# Sequence preferences of a minibinder against a putative chitinase

The surface covered by the binder consists mainly of a glycine-rich loop and the helices on either side of it. It belongs to a putative chitinase from the Bacteroidota/Chlorobiota group, and the sequence used may represent a single domain. The binder is a helical protein of 69 residues.

Target sequence: MITKEILKSICPRTRLITVAQYVSSLNLFMANFEISTPLRIRHFIAQLAHESGSFQYVREIASGNAYEGRKDLGNVNAGDGVKFKGRGLIQITGRANYEKCSLALFGDRRLLDNPELLELPDNAVKSAAWFWQSHGLNALADKDDIRAITKRINGGYNGLVDRMAFYDIAKTSI

Starting binder sequence: MRRRLSPLRRRLKVRPDSPDGREANALLARVEEQFTDPELEEAIASGDLDPEELAREMERVLAFARRAR

Predicted complex (target, then binder):
């Protein structure tokens, strides 16, 4: 079980009320998606902290124009890049990923109609835990392999220093 | 091995024997630990690890550590 004080210690520049809004959802969905050992929790929280700007952002600041026409993201309709820009604590991006996420979380395609639903705290957390499990990240966490985790989430190693800094703090509280 | 990421310290404009310099060295060592020499070389060559972005990340982390001191 993590607490708002634990999250605040990991993300000291973020206001307590901001991190606190995710605590119940984090504890619930980490348990549901088997993110249940200290090692798994540390890695999960560290990656989320990096991806969400210390739990401050659940929507990409840029417009999403860079994603227009991206076939690898399934953005085949005009406006899809803007509509399906990164959302949630782990930045689900693209029509194809929104569809997979929607079916996994809700059993329907509601996120295609209402992509902003991913910005709600429960959905921001649940989508992150689903992404983590579906990409086999628990197994990499068990090996304490932050390099491999970073590569699988990011496609490269940008942000590695930042993720390691969050991870090091998480180790002191979790 | 040689500290393959040591040139980044100059971009951070920190003195090696200062608190910031020691923290920068520790961070670089932590990054280098994640790679063998060939893996690090490939990561840089492929763009998977961008030295300029790494320097910006380190600047943010060092600024944070400085306030904690």
């Amino acid at each position: 079980m993590i607490t708002k004080e634990i999250l605040k210690s990991i993300c000291p520049r973020t206001r307590l009320i901001t991190v606190a809004q995710y605590v119940s959802s984090l504890n619930l969905f980490m348990a549901n998606f088997e993110i249940s050992t200290p090692l798994r929790i540390r890695h999960f929280i560290a990656q989320l902290a990096h991806e969400s700007g210390s739990f401050q952002y659940v929507r990409e600041i840029a417009s999403g124009n860079a994603y227009e026409g991206r076939k690898d993201l399934g953005n085949v309709n005009a406006g899809d890049g803007v509509k399906f820009k990164g959302r949630g604590l782990i930045q689900i991006t693209g029509r194809a990923n929104y569809e997979k996420c929607s079916l996994a979380l809700f059993g329907d395609r509601r996120l295609l109609d209402n992509p902003e639903l991913l910005e709600l705290p429960d959905n921001a957390v649940k989508s992150a835990a689903w992404f983590w499990q579906s990409h086999g990240l628990n197994a990499l966490a068990d090996k304490d392999d932050i390099r491999a985790i970073t590569k699988r989430i990011n496609g490269g190693y940008n942000g590695l220093v930042d993720r390691m800094a969050f991870y090091d703090i998480a180790k002191t509280s979790i | 091995m040689r500290r393959r990421l040591s040139p980044l310290r100059r971009r951070l404009k920190v003195r090696p024997d200062s608190p910031d310099g020691r923290e920068a060295n520790a961070l670089l060592a932590r990054v280098e630990e994640q790679f063998t020499d060939p893996e690090l070389e490939e990561a840089i060559a492929s763009g998977d690890l961008d030295p300029e972005e790494l320097a910006r990340e380190m600047e943010r982390v060092l600024a944070f550590a400085r306030r904690a001191r």

The target loop runs from Gly155 to Gly159 and displays Tyr157. The preceding helix carries Arg147 and Lys151, while the following one begins with Leu160, Val161 and Asp162. Each variant is made from the current lead, initially the starting design, and compared with it. All structures and outcomes are computed, and none has been confirmed by experiment.

## Binder helices 2 and 4

Under the double mutation Val31Trp and Gln34Trp, both in binder helix 2, interaction with the target is predicted to be disfavoured. In the starting design, Val31 only grazes target Leu160, Val161 and Met164, while Gln34 rests against target Arg147 and shares a backbone hydrogen bond with it. The variant cannot be placed reliably on the target. Two indole rings may be too bulky for this space, although their effects cannot be separated, and neither is kept.

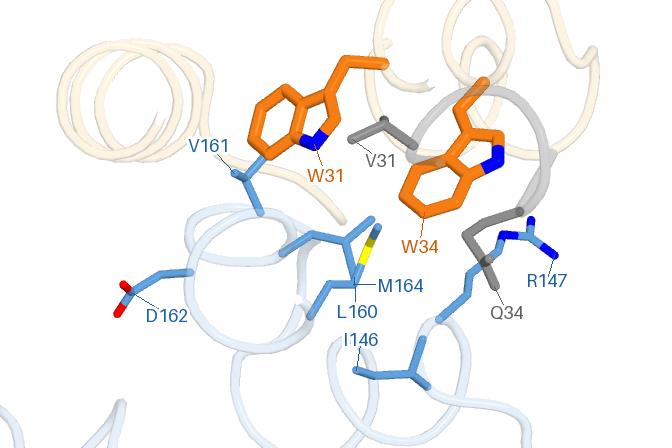
Val31Trp and Gln34Trp, overlaid on the earlier pose near target Arg147, Leu160, Val161 and Met164, with old side chains in gray, new ones in orange and target residues in blue. Here and below, any dashes link polar atoms that lie close in one sampled model; only those that persist from model to model count as bonds in the text.

The predicted affinity of the Glu57Asn variant increases. From binder helix 4, the original glutamate hydrogen-bonds to the target backbone from Gly159 to Asp162, where the loop turns into a helix. Asparagine keeps the bonds to target Leu160, Val161 and Asp162. Binder Leu27 now also meets target Val161, and binder Glu53 bonds to the backbone of target Gly159, suggesting that the shorter side chain lets the binder settle closer. This variant becomes the current lead.

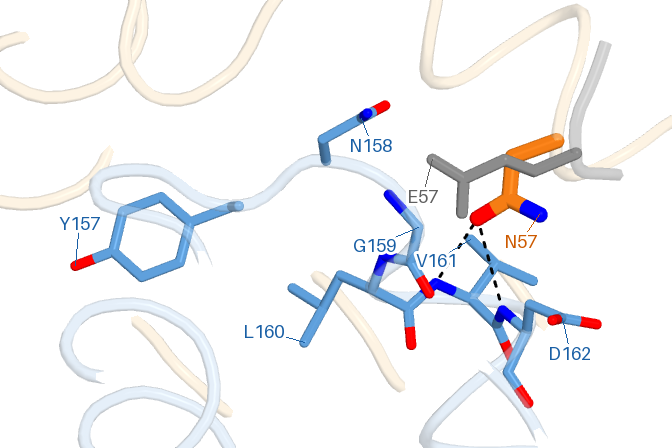
Glu57Asn beside the target segment from Tyr157 to Asp162.

Modelled affinity after Phe64Arg stands above that of the current lead. Further along binder helix 4, the phenylalanine lies against target Arg13, whereas arginine forms a salt bridge with target Asp162 and leans on target Phe166. The new charge pair plausibly accounts for the gain, which comes despite binder Arg67 approaching the like-charged target Arg13. Arg64 is carried forward with Asn57.

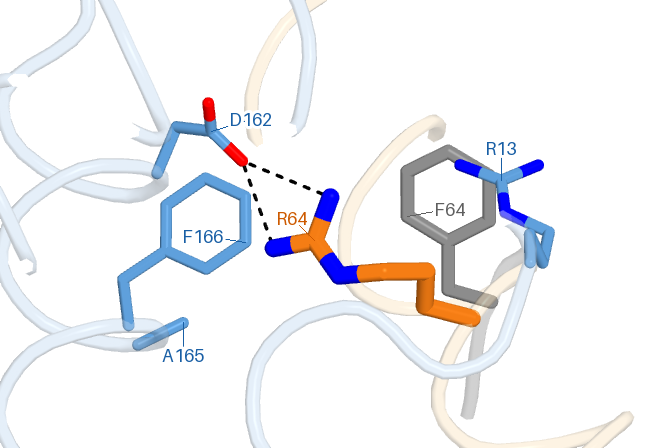
Phe64Arg among target Arg13, Asp162, Ala165 and Phe166.

## Along the glycine-rich loop

With Phe35Tyr and Glu53Lys together, interaction is expected to be strongly disfavoured. Phe35, in the loop after binder helix 2, nestles among target Arg147, Tyr157 and Leu160. Glu53, in helix 4, contacts target Asn158 and bonds to the Gly159 backbone. No dependable model of the variant complex emerges. The added hydroxyl may fit poorly, or the charge reversal may disturb the loop contact, but the pair does not distinguish these explanations. Both mutations are dropped.

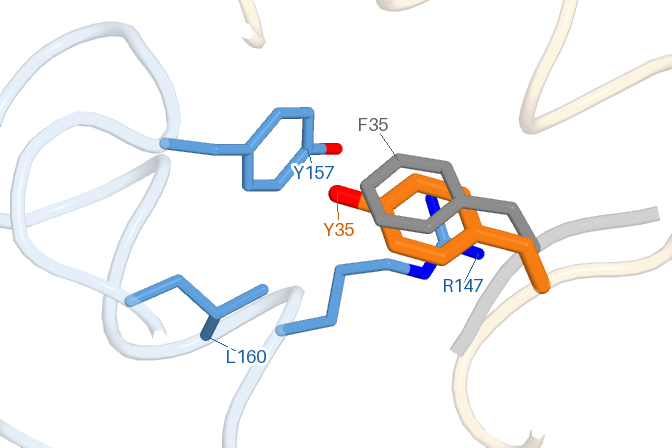
Phe35Tyr with target Arg147, Tyr157 and Leu160.

The variant combining Arg30Gln and Asp48Glu roughly maintains its computed affinity. In binder helix 2, Gln30 still touches target Met164 but replaces a salt bridge to target Asp168 with a hydrogen bond. In the loop after helix 3, Glu48 reproduces the aspartate's salt bridge to target Lys151, its packing against Gly156 and Tyr157, and its main-chain bond with Tyr157. Binder Leu54 and Arg64 lose contact with target Val161 and Phe166, respectively. The largely preserved chemistry may explain the even result, and the current lead is retained.

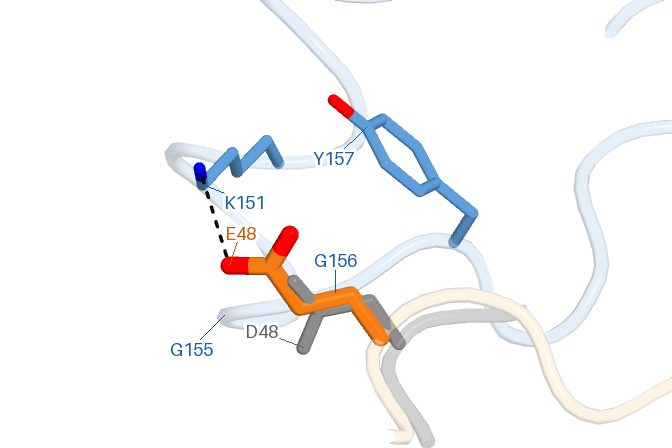
Asp48Glu with target Lys151, Gly155, Gly156 and Tyr157.

After Asn57Asp and Ala68Arg, predicted affinity exceeds that of the current lead. In that lead, binder Asn57 bonds to the backbone of target Val161 and Asp162, and aspartate extends this to Leu160. The first turn of a helix exposes backbone NH groups that suit a carboxylate, which may outweigh the nearby negative charge of target Asp162. Near the end of binder helix 4, Arg68 just brushes target Ile169, where alanine has no consistent contact. Binder Leu54 parts from target Val161. Asp57 seems the likelier contributor, but neither mutation is isolated, and both pass into the new lead.

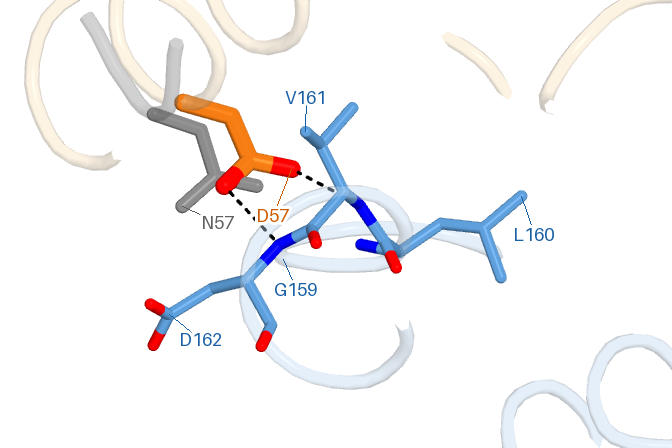
Asn57Asp with target Gly159, Leu160, Val161 and Asp162.

## Target Arg147 and the loop-to-helix junction

Under Phe35Thr, the modelled interaction is heavily disfavoured. The binder's aromatic ring spans target Arg147, Tyr157 and Leu160, whereas threonine scarcely reaches Arg147 and loses the other two. The neighbouring binder Gln34 also shifts its packing from target Arg147 to Ile146. A small polar side chain apparently cannot fill the space that the ring occupies, and Phe35 stays.

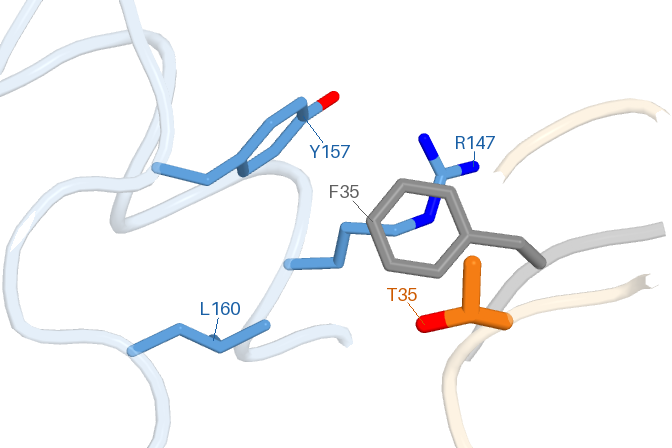
Phe35Thr with target Arg147, Tyr157 and Leu160.

Predicted affinity is essentially maintained in the Glu39Ile variant. Glutamate in binder helix 3 forms a salt bridge with target Arg147, and isoleucine lies against the same residue instead. Either the packing compensates or the bridge contributes little. The mutation is not adopted.

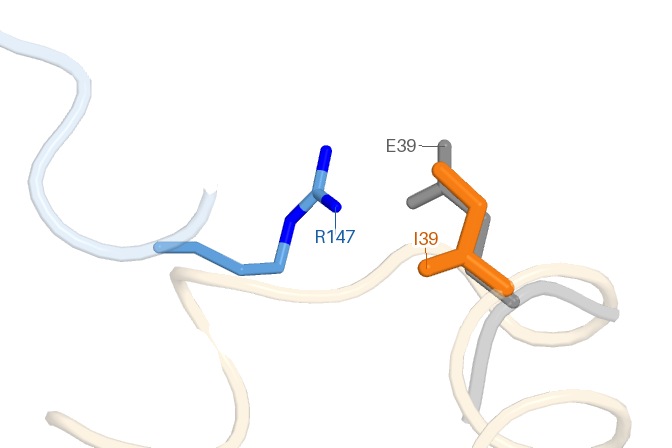
Glu39Ile beside target Arg147.

Computed affinity after Asp57Ile falls far below that of the current lead. Isoleucine has no side-chain oxygen with which to replace the aspartate's bonds to the backbone of target Leu160, Val161 and Asp162. The variant has no trustworthy placement, so the loss of these bonds is an inferred cause. The binder keeps Asp57.

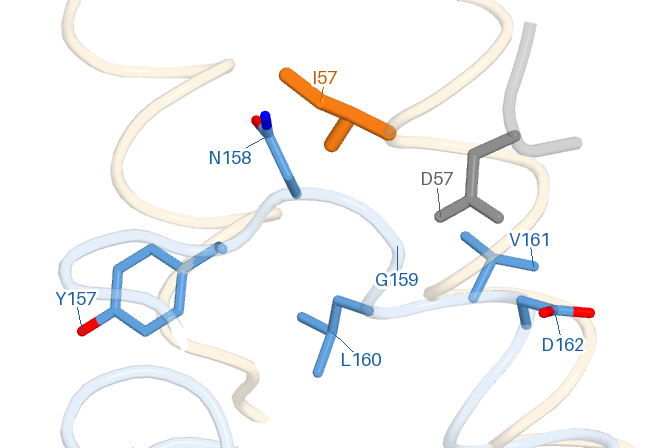
Asp57Ile, overlaid on the earlier pose, with target residues Tyr157 to Asp162.

Pairing Gln34Glu with Glu39Thr is predicted to disfavour the interaction. Binder Glu34 retains the backbone bond and packing with target Arg147 but loses Met164 and brings a negative charge near target Asp145. Binder Thr39 gives up the salt bridge without finding another steady contact. Elsewhere, binder Asp37 and Asp50 gain backbone bonds to target Arg147 and Asn158, respectively, while binder Asp48 leaves target Gly156. Repulsion at position 34, the missing contact at 39, or both could be responsible. Neither mutation is kept.

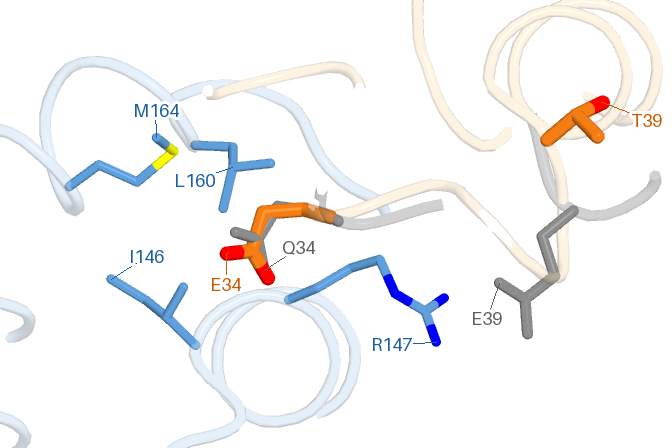
Gln34Glu and Glu39Thr with target Ile146, Arg147, Leu160 and Met164.

The expected affinity of the Asp57Met variant decreases sharply. Methionine is flexible and unbranched, yet it is a poor partner for the target backbone groups that aspartate engages, and the bound arrangement is uncertain. This points to missing hydrogen bonds more than to the particular shape of isoleucine. The current lead is unchanged.

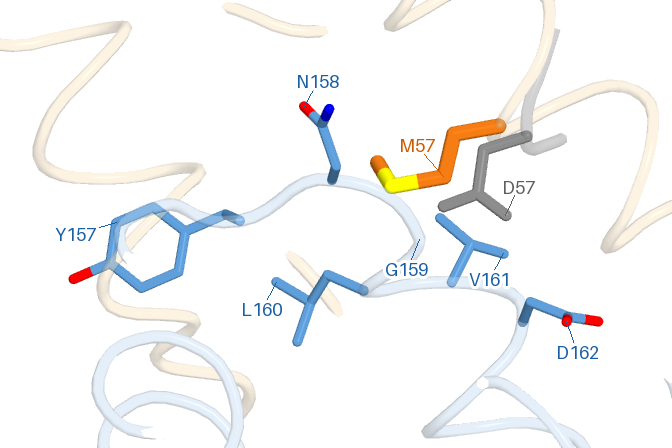
Asp57Met, overlaid on the earlier pose, with target residues Tyr157 to Asp162.

Asp57Val leaves modelled affinity far beneath that of the current lead. Valine is close to aspartate in size, but it would present methyl groups to the first turn of the target helix. With no reliable complex to inspect, the inference is that compactness cannot substitute for polarity. Valine is rejected.

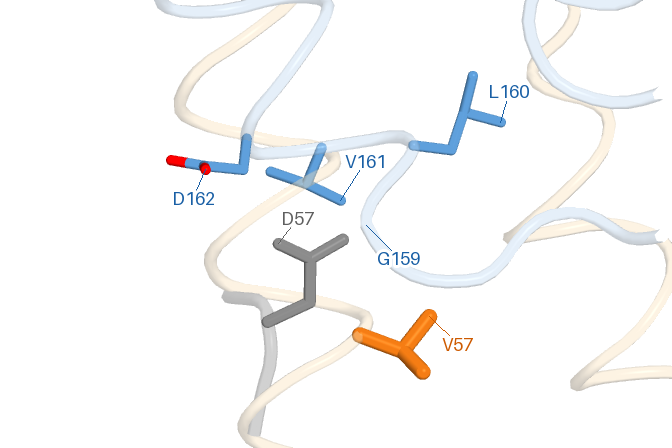
Asp57Val, overlaid on the earlier pose, with target residues Gly159 to Asp162.

## Target Tyr157 to Asp162 and the interface margins

Under Leu49Met, the predicted interaction is largely unaffected. In the binder loop between helices 3 and 4, both side chains rest on target Tyr157. This contact appears to accept either of two similarly sized hydrophobic residues, and leucine remains in place.

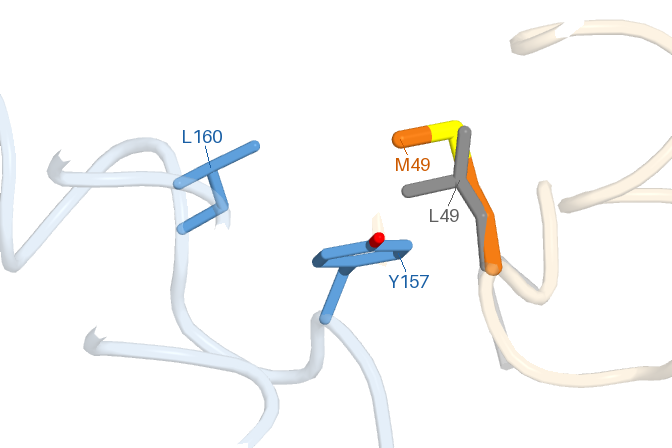
Leu49Met with target Tyr157 and Leu160.

The Asp57Ala variant's computed affinity drops steeply. Alanine removes the carboxylate that bonds to the target backbone, and the binder's position becomes ill-defined. Because so small a residue is unlikely to clash, the result strengthens the view that this site needs a hydrogen-bond acceptor. Aspartate is retained.

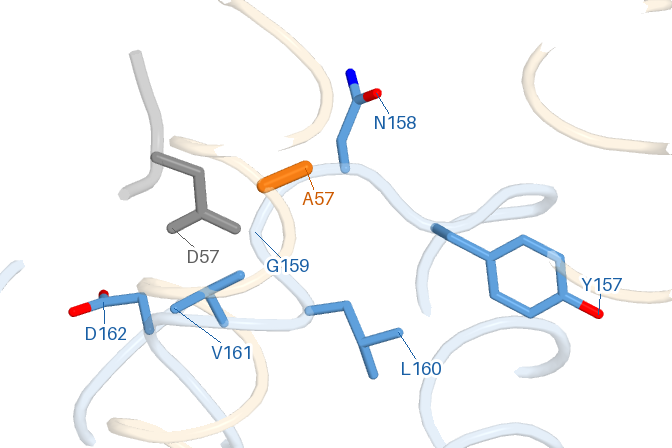
Asp57Ala, overlaid on the earlier pose, with target residues Tyr157 to Asp162.

Predicted affinity after Glu53Leu stands below that of the current lead. Leucine still touches target Asn158 but loses the bond to the Gly159 backbone. One helical turn away, binder Asp57 loses its packing against target Gly159 and its bonds to Leu160 and Val161. New contacts from binder Val31 and Leu54 to target Val161 evidently do not compensate. Glu53 may therefore help to seat Asp57, and it is kept.

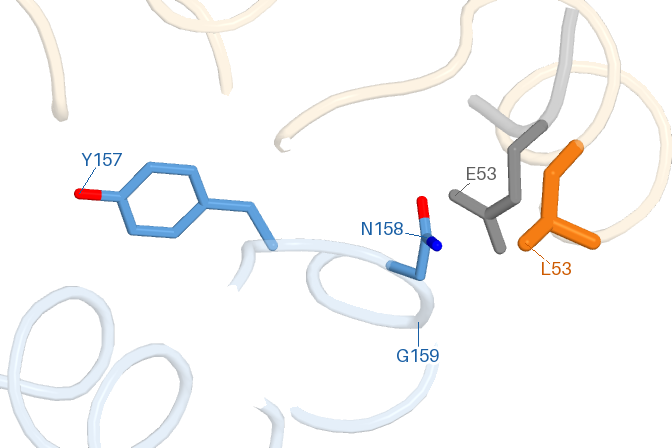
Glu53Leu with target Tyr157, Asn158 and Gly159.

With Ala29Glu, interaction is expected to be about the same. Neither residue at this position in binder helix 2 makes a persistent contact with the target, which probably explains why the added charge matters so little. The mutation is not carried forward.

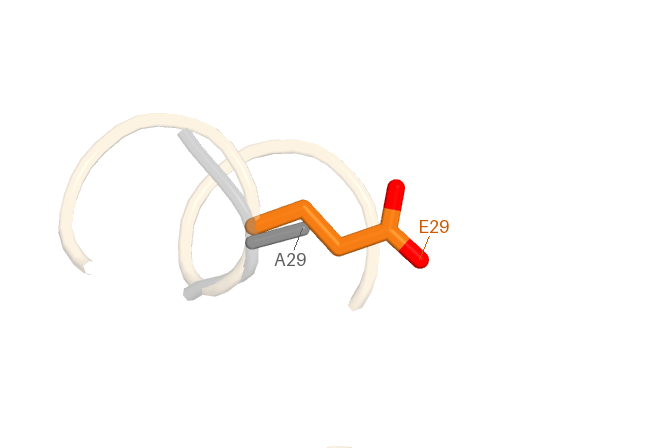
Ala29Glu, with no target residue near enough to be drawn.

The variant carrying Glu39Gln and Asp57Lys shows a large decrease in predicted affinity. Glutamine removes the charge that pairs with target Arg147, while lysine puts a long hydrogen-bond donor where aspartate accepts bonds from the target backbone. The model gives no credible binding geometry. The single mutations at these positions make Lys57 the more probable cause, although it is not tested alone. Both are discarded.

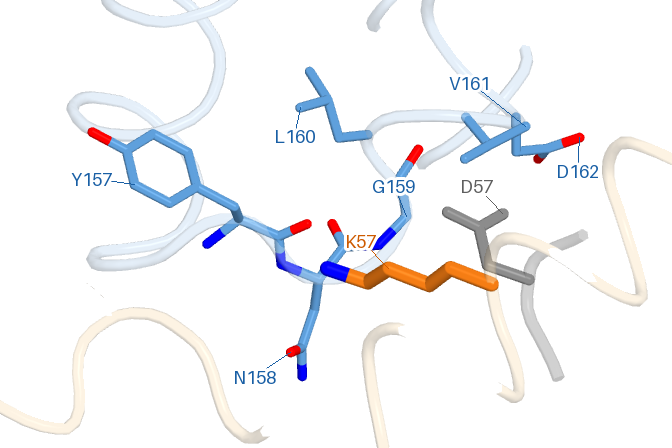
Asp57Lys, overlaid on the earlier pose, with target residues Tyr157 to Asp162.

## The interface as a whole

The best design overall is the lead obtained with Asn57Asp and Ala68Arg, which differs from the start by Glu57Asp, Phe64Arg and Ala68Arg. Its predicted affinity is far above that of the starting design, and its interface is modelled with confidence.

Final binder sequence: MRRRLSPLRRRLKVRPDSPDGREANALLARVEEQFTDPELEEAIASGDLDPEELARDMERVLARARRRR

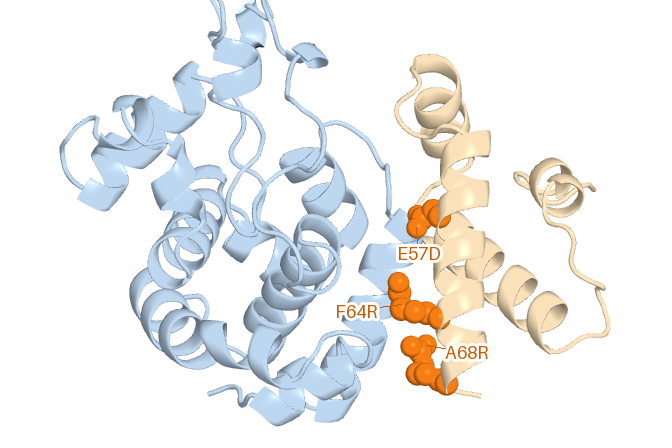
The final complex, with the target in pale blue, the binder in pale orange and the side chains that differ from the start as orange spheres.

The predictions most clearly favour a short hydrogen-bond acceptor at binder position 57, facing the backbone of target Leu160, Val161 and Asp162. Asparagine ranks above glutamate, and aspartate, introduced together with Arg68, ranks higher still. On the same binder helix, glutamate is preferred to leucine at 53, and arginine to phenylalanine at 64, where it joins binder Arg60 in pairing with target Asp162.

The other main anchor appears to be binder Phe35, set among target Arg147, Tyr157 and Leu160. In the final model, binder Ala43, Asp48 and Leu49 also surround target Tyr157, while binder Leu27, Met58 and Val61 cover target Val161. There is some latitude at binder positions 29, 39 and 49, and for the paired changes at 30 and 48. The predictions argue against nonpolar residues, and probably lysine, at 57, and against a small polar residue at 35. On the weaker evidence of double mutations, they also discourage tryptophans at 31 and 34, Tyr35 with Lys53, and Glu34 with Thr39.